# A nanobody against a helical surface of a bacterial decarboxylase

The starting design is a 124-residue nanobody whose three CDR loops rest on a mostly helical surface. Its target is an S-adenosylmethionine decarboxylase or arginine decarboxylase from Bacillales, or possibly one domain of it.

Target sequence: MYKRILHDGKLCYGKHAMFHLVNCNEHILSIEAVQTFITALVQEIKMVAFGGCQCFRFGEGDEIGLSGVQLIYTSSITIHTNDLHREGYLDVFSCKDFSEDQVTDSINKFFLPERVECQTIFRE

Starting nanobody: ELQLVESGGGLVQAGGSLTVSCAASGRTFSFLGVGWSRQAPGKERELVAGITFDGRTKYADSVKGRFTISRDNAKNTLYLQMNSLKPEDTAMYYCAAWIGFSPERISVERAHYWGQGTQVTVSG

Structure prediction before any mutation:
């Protein structure tokens, strides 16, 4: 049975948590820092990485930022950032359940943002 | 690639004190957990002390109250202050590093990087 996440009495395929990181420290500007964070986050939420974490700087002017992608055996983690505003947009999508609080705690420890906002959608 | 180089080992009398240091290069030290392990002749390597990237510490029971771990991220340097030394503390002391956020990730089995070691010999 490939739909294994129970939510409101219904089995769902996956849990998709979206995090907005506001006004981070300088780690949000560093490819190495972002890669280290994602690698550590996979371990913290008890997932298993598939392949390496890819992270690249894109854009021009006030749109310059990082895009990071890490496949996991239960789906993926992505992050997109903005250098000028020191903001991040982290997505954790998994067919295995995980704690948003653990993700938020990891974000707070490593990026020290002014605030973190989270929305979760369950994908049927 | 991270390089770890230990220094400060030597011969010291029982009851004395010694500081060993570990210099890191090649990768940003401040994102990593770091620590010390030791290996006495004929014994398995054991964790002595660890410190997370954000400063939380962990000590082996045999050294609690006598040893203090600290890090200076600006100098990419890890320290171990060893007080009230005993002959049982005689060992090769190794610097190590970990990718992860929690103290439970700091163990001999999970180290990502190792130094070459510095010898500490406690006589009398």

Numbering runs sequentially along each chain, without an antibody scheme. In CDR1, Arg27 and Thr28 engage target Glu32, while Phe31 lies against target His27, Glu32, Ala33, Thr36 and Phe110. CDR2's Phe53 meets target Lys109 and Phe110. In CDR3, Ile99 rests on target Thr39, Phe101 covers target Phe37, Ala40, Glu44, Ser106 and Phe110, and Arg105 hydrogen-bonds to target Gln43.

All structures and outcomes here are computed, and none is measured. Each round changes the best nanobody so far, called the parent sequence.

## CDR3 and the phenylalanines

What does Ile99Phe do in CDR3? It is predicted to destabilize the complex. Isoleucine rests on target Thr39, but the variant cannot be placed reliably, so its contacts offer no explanation.

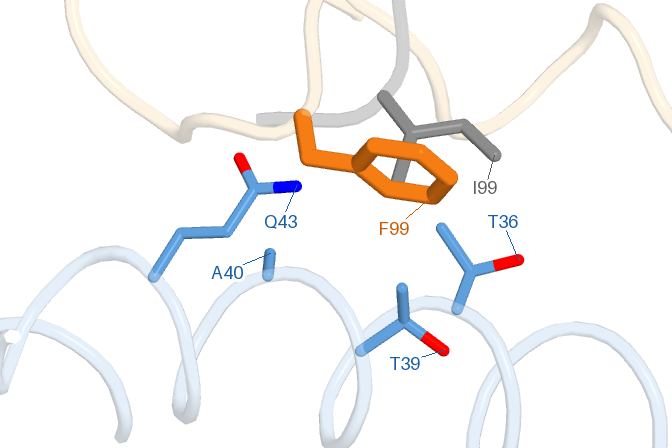
Ile99Phe beside target Thr36, Thr39, Ala40 and Gln43, with the old side chain gray, the new one orange and target residues blue. The close-ups each come from a single predicted structure, whose polar contacts are dashed; the description keeps to bonds found in a majority of the models.

How does Glu109Asp, a shorter acid in CDR3, compare? Predicted stability is essentially unchanged, and the parent sequence stays. Neither acid touches the target steadily, which may be why, although binder Arg105 loses its hydrogen bond to target Gln43.

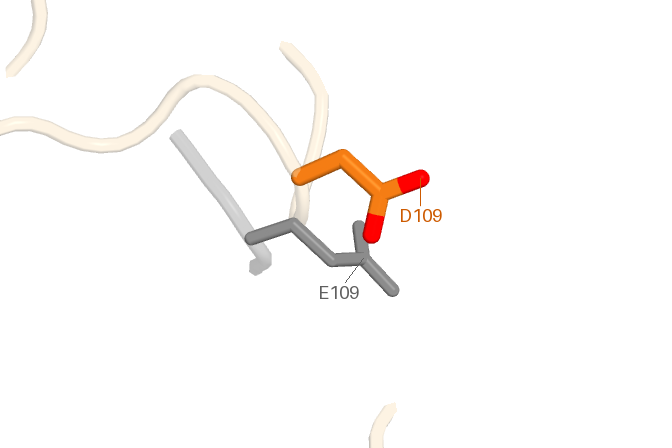
Glu109Asp, with no target residue near enough to draw.

What follows from Phe31Ser/Phe101Asn/Ser102Asn? The set is predicted to destabilize the complex greatly, leaving no dependable pose. Binder Ser102 only grazes target Glu44, so the likelier cause is trading two broadly packed rings for small polar groups.

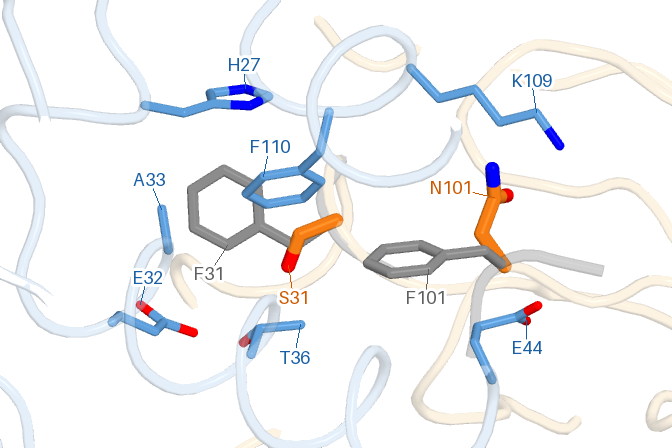
Phe31Ser and Phe101Asn overlaid on the parent's pose, near target His27, Thr36, Glu44 and Phe110.

## CDR1's polar edge and the neighboring loops

How does Arg27His/Thr28Asn/Gly100Val fare? It is predicted to destabilize the complex severely, and its placement is uncertain. Histidine, shorter and mostly neutral, probably cannot replace arginine's salt bridge to target Glu32. Valine also adds bulk near target Ala40, and this round cannot separate the effects.

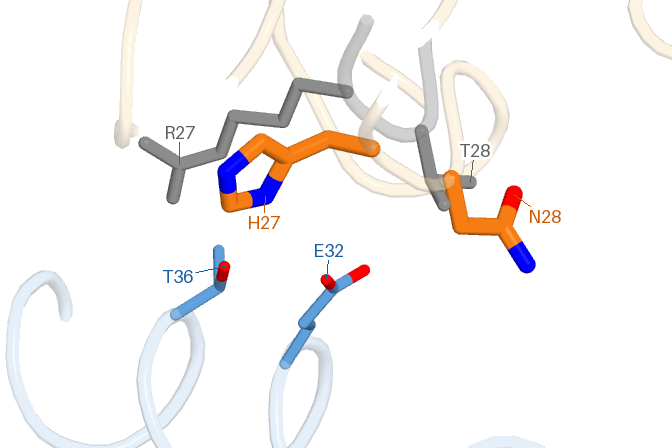
Arg27His and Thr28Asn beside target Glu32 and Thr36.

What about Arg27Gln/Ile99Gly/Phe101Leu? A large destabilization is predicted, with no trustworthy pose. The charge facing target Glu32, the side chain on target Thr39 and the ring against target Phe37 all disappear, and each loss could contribute.

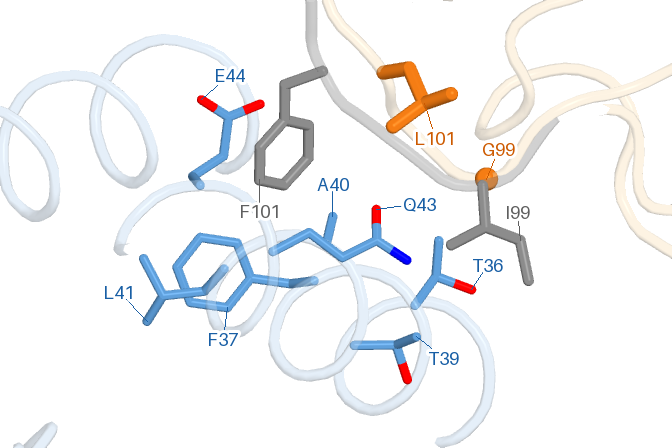
Phe101Leu and Ile99Gly overlaid on the parent's pose, near target Phe37, Thr39 and Ala40.

What happens with Thr28Asn/Gly33Asp/Arg56Ser, spanning CDR1 and CDR2? These changes are predicted to destabilize the complex strongly. Removing binder Arg56 should ease repulsion from target Lys109, but replacing binder Thr28 may disturb hydrogen bonds to target Glu32, and aspartate may fit poorly where glycine sat. Without a reliable pose, these remain guesses.

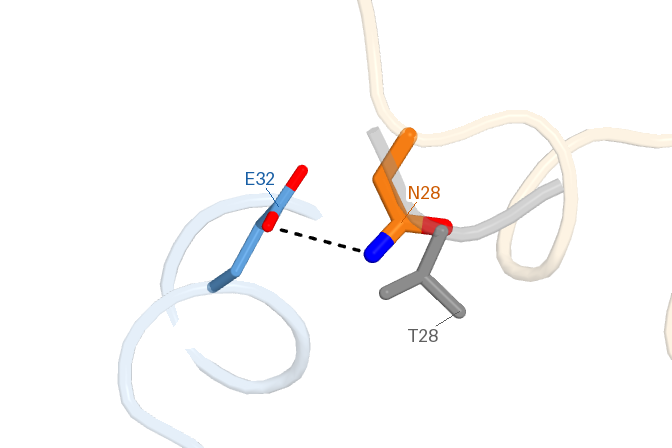
Thr28Asn beside target Glu32.

## Along the target helix from Glu32 to Glu44

What does Ile99Phe/Pro103Glu/His112Gln do in CDR3? It is predicted to stabilize the complex and becomes the parent sequence. Phe99 spreads over target Thr36, Thr39 and Ala40, whose methyl groups suit a ring. Binder Glu103 makes no steady contact, and Gln112 brushes target Gln43.

Elsewhere, binder Phe101 gains packing against target Lys109, and binder Arg56 no longer sits close to that like charge, while CDR1 loses some contact with target Glu32. Since Ile99Phe alone is unfavorable, one or both companions evidently matter, perhaps by reshaping the loop.

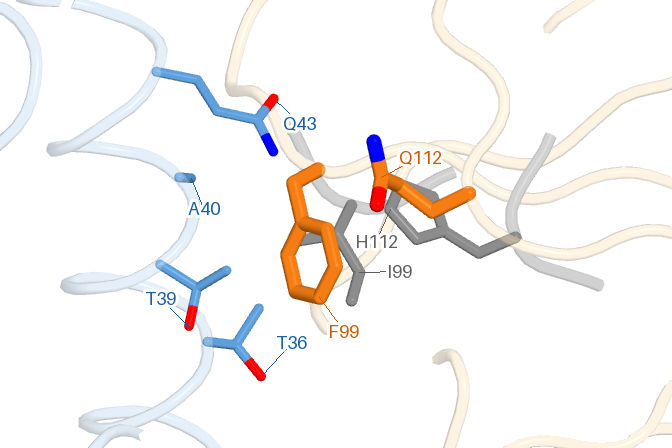
Ile99Phe and His112Gln with target Thr36, Thr39, Ala40 and Gln43.

Where does Thr28Ile/Phe99Pro/Arg105Tyr lead? It is predicted to destabilize the complex greatly, with no settled pose. Proline removes the aromatic ring and constrains the backbone, while tyrosine cannot keep the salt bridge that binder Arg105 now makes with target Glu44. Either could be costly.

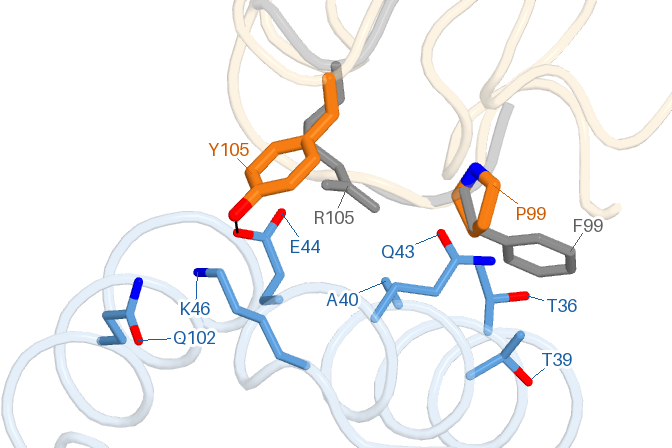
Phe99Pro and Arg105Tyr near target Thr36, Thr39, Gln43 and Glu44.

What is the effect of Arg27Lys in CDR1? This change is predicted to stabilize the complex and is carried forward. Lysine keeps the salt bridge to target Glu32 and also packs against that residue. The fit apparently outweighs the lost hydrogen bonds from arginine to target Thr36 and from binder Thr28's backbone to target Glu32.

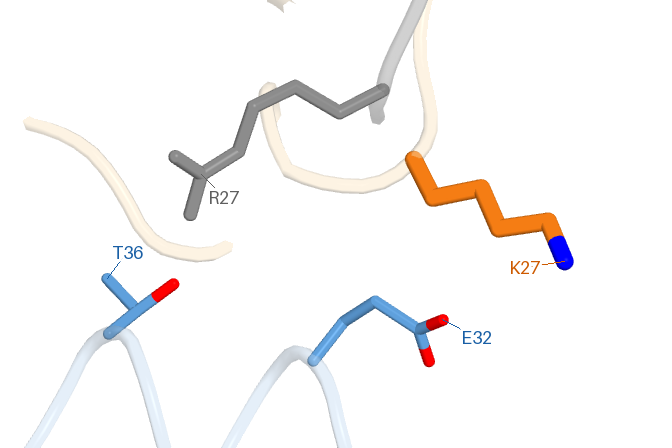
Arg27Lys beside target Glu32 and Thr36.

## Around target Phe110 and Glu44

How does Phe101Leu do by itself? It is predicted to destabilize the complex. Leucine still meets target Phe37, Ala40 and Ser106 but loses Glu44, Lys109 and Phe110, and binder Arg105 loses its hydrogen bond to target Gln43. The patch seems to favor a ring's breadth over a smaller hydrophobic group.

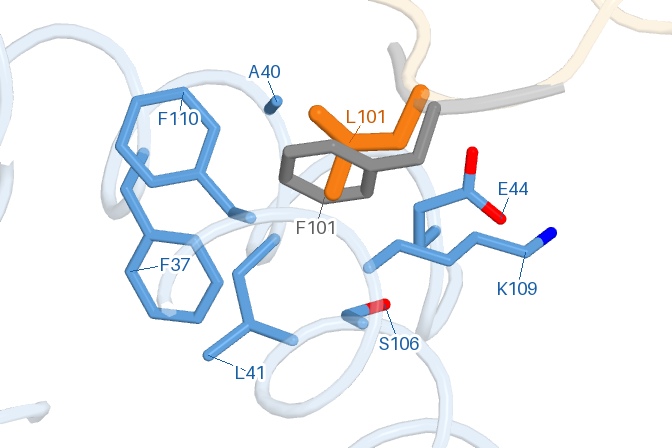
Phe101Leu among target Phe37, Ala40, Glu44, Ser106, Lys109 and Phe110.

What comes of Lys27Asn/Phe53Tyr/Arg105Tyr, one change in each loop? Together they are predicted to destabilize the complex sharply. No reliable pose emerges, but losing the salt bridges to target Glu32 and Glu44 is a plausible cause.

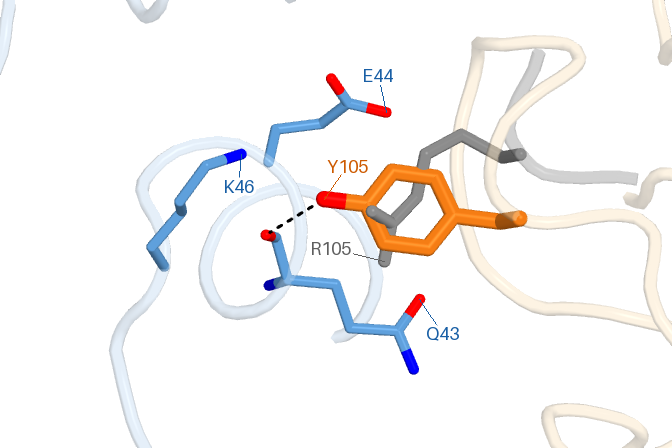
Arg105Tyr near target Gln43, Glu44 and Lys46.

And Thr28Tyr/Phe53Ile/Phe101Lys? The prediction is a heavily destabilized complex of uncertain geometry. Both replaced rings lie against target Phe110, and lysine brings charge to a largely nonpolar patch, where shedding water would probably be costly.

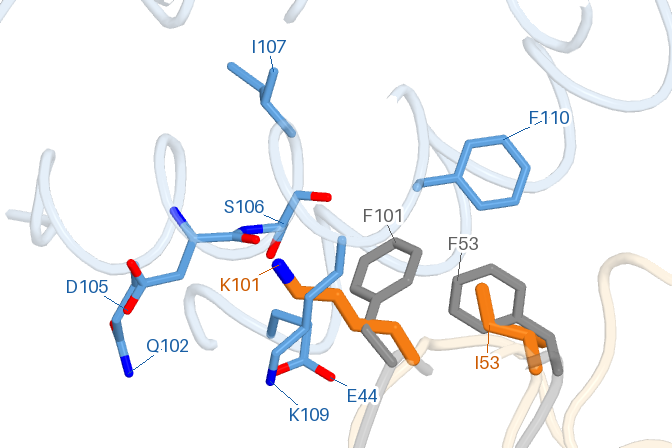
Phe101Lys and Phe53Ile overlaid on the parent's pose, near target Glu44, Ser106, Lys109 and Phe110.

How does Phe53Tyr/Phe101Leu/Arg105Ser compare? It is predicted to destabilize the complex greatly. Tyr53 keeps target Phe110, adds target His27 and hydrogen-bonds to the backbone of target Lys109 and Phe110. However, Leu101 covers less surface, and Ser105 gives up arginine's hold on target Gln43 and Glu44. Those losses appear to outweigh the new contacts.

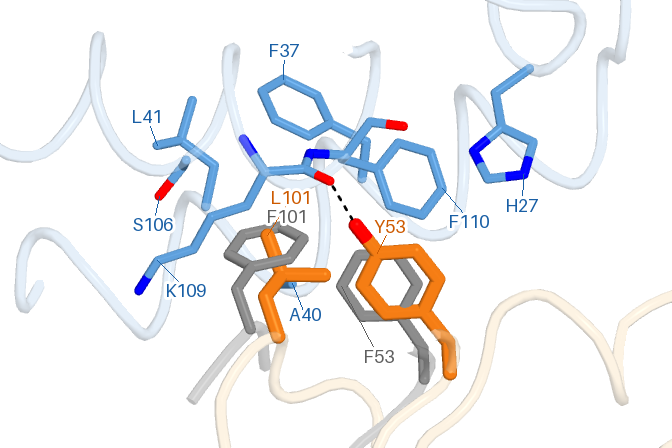
Phe101Leu and Phe53Tyr with target His27, Phe37, Lys109 and Phe110.

## Either side of target Thr36

What does Lys27Asn/Phe53Ile/Phe99Ile do? It is predicted to destabilize the complex severely, leaving no clear placement. Position 99 reverts to isoleucine, which originally packed only against target Thr39. The lost charge at target Glu32 and lost ring at target Phe110 may matter as much.

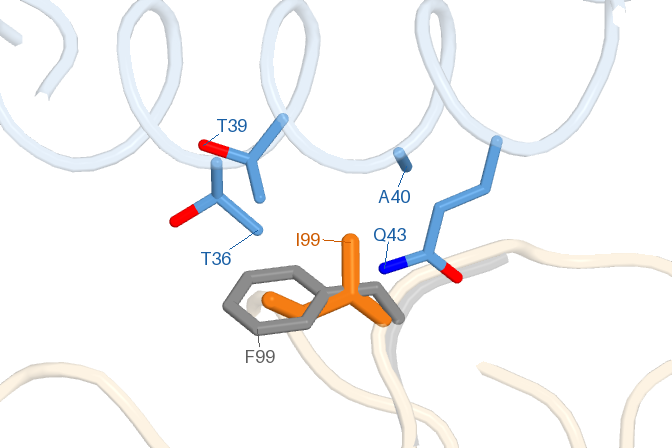
Phe99Ile overlaid on the parent's pose, near target Thr36, Thr39 and Ala40.

What about Phe99Lys alone? This single change is predicted to destabilize the complex greatly. Its pose is unresolved, but the surface of target Thr36, Thr39 and Ala40 offers no countercharge, so lysine is probably a poor substitute for the ring.

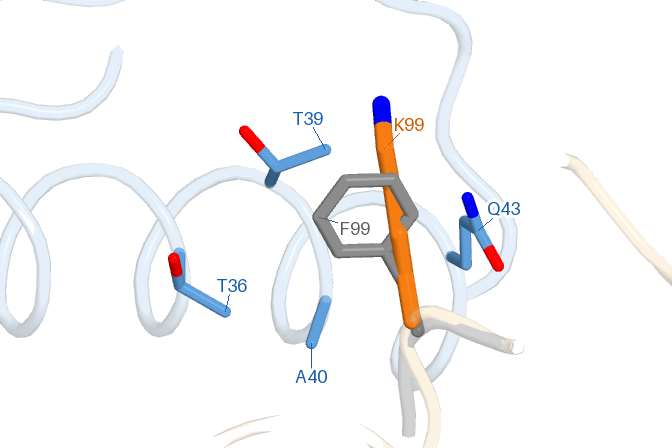
Phe99Lys overlaid on the parent's pose, near target Thr36, Thr39, Ala40 and Gln43.

How does Phe31Arg/Gly100His/Phe101Asn fare? Strong destabilization is predicted, without a dependable pose. Two widely packed phenylalanines give way to charged or polar groups, and histidine may crowd target Ala40 and Glu44, which glycine just skims.

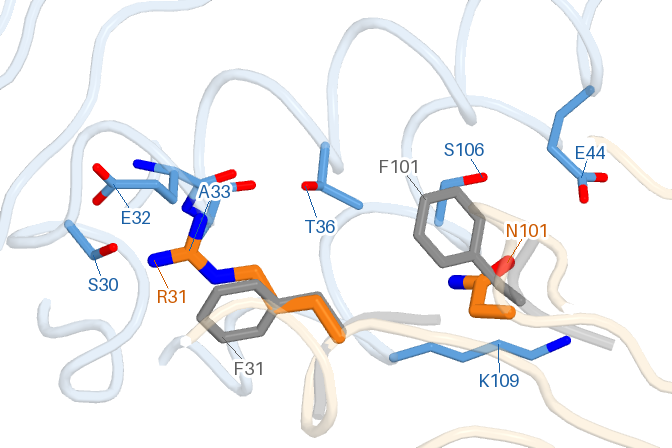
Phe31Arg and Phe101Asn overlaid on the parent's pose, near target Glu32, Thr36, Glu44 and Ser106.

What follows from Thr28Ile/Phe31Tyr/Phe99Tyr? The combination is predicted to stabilize the complex and becomes the parent sequence. Both tyrosines preserve the phenylalanines' packing, and Tyr31 adds a hydrogen bond to Ser30 in a target loop. Ile28, like threonine, only grazes target Glu32 and Thr36. The new bond may explain the gain, but no round isolates it.

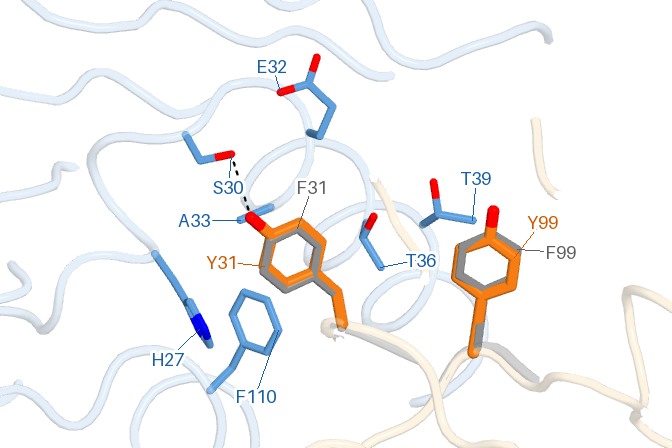
Phe31Tyr and Phe99Tyr with target His27, Ser30, Thr36, Thr39 and Phe110.

## The whole interface

The best design overall carries Arg27Lys/Thr28Ile/Phe31Tyr/Ile99Tyr/Pro103Glu/His112Gln. Its interface is modelled with confidence, and the complex is predicted to be far more stable than at the start.

Final nanobody: ELQLVESGGGLVQAGGSLTVSCAASGKIFSYLGVGWSRQAPGKERELVAGITFDGRTKYADSVKGRFTISRDNAKNTLYLQMNSLKPEDTAMYYCAAWYGFSEERISVERAQYWGQGTQVTVSG

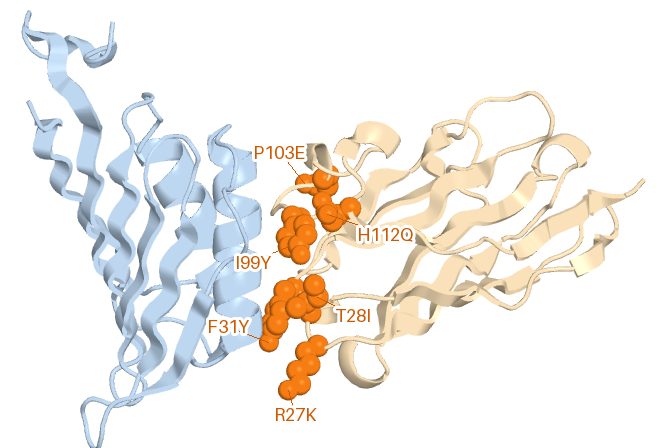
The final complex, with the target pale blue, the binder pale orange and side chains that differ from the start as orange spheres.

The predictions favor an aromatic binder face: Tyr31 against target His27, Ala33 and Thr36 with its hydroxyl reaching Ser30, Tyr99 across target Thr36, Thr39 and Ala40, and Phe101 against target Phe37, Ser106 and Phe110. Binder Phe53 adds a ring beside target His27 and Phe110, though it is never changed alone. The ring at binder position 99 is favored only in designs that also carry Glu103 and Gln112.

At the edge, the predictions favor a positive charge at binder position 27 facing target Glu32, with lysine ahead of arginine. Keeping binder Arg105 looks prudent, although it is replaced only alongside other changes and is not among the final design's main contacts. They disfavor lysine at binder position 99, leucine at 101, and combinations that strip the salt bridges or swap the rings for small, polar or charged side chains.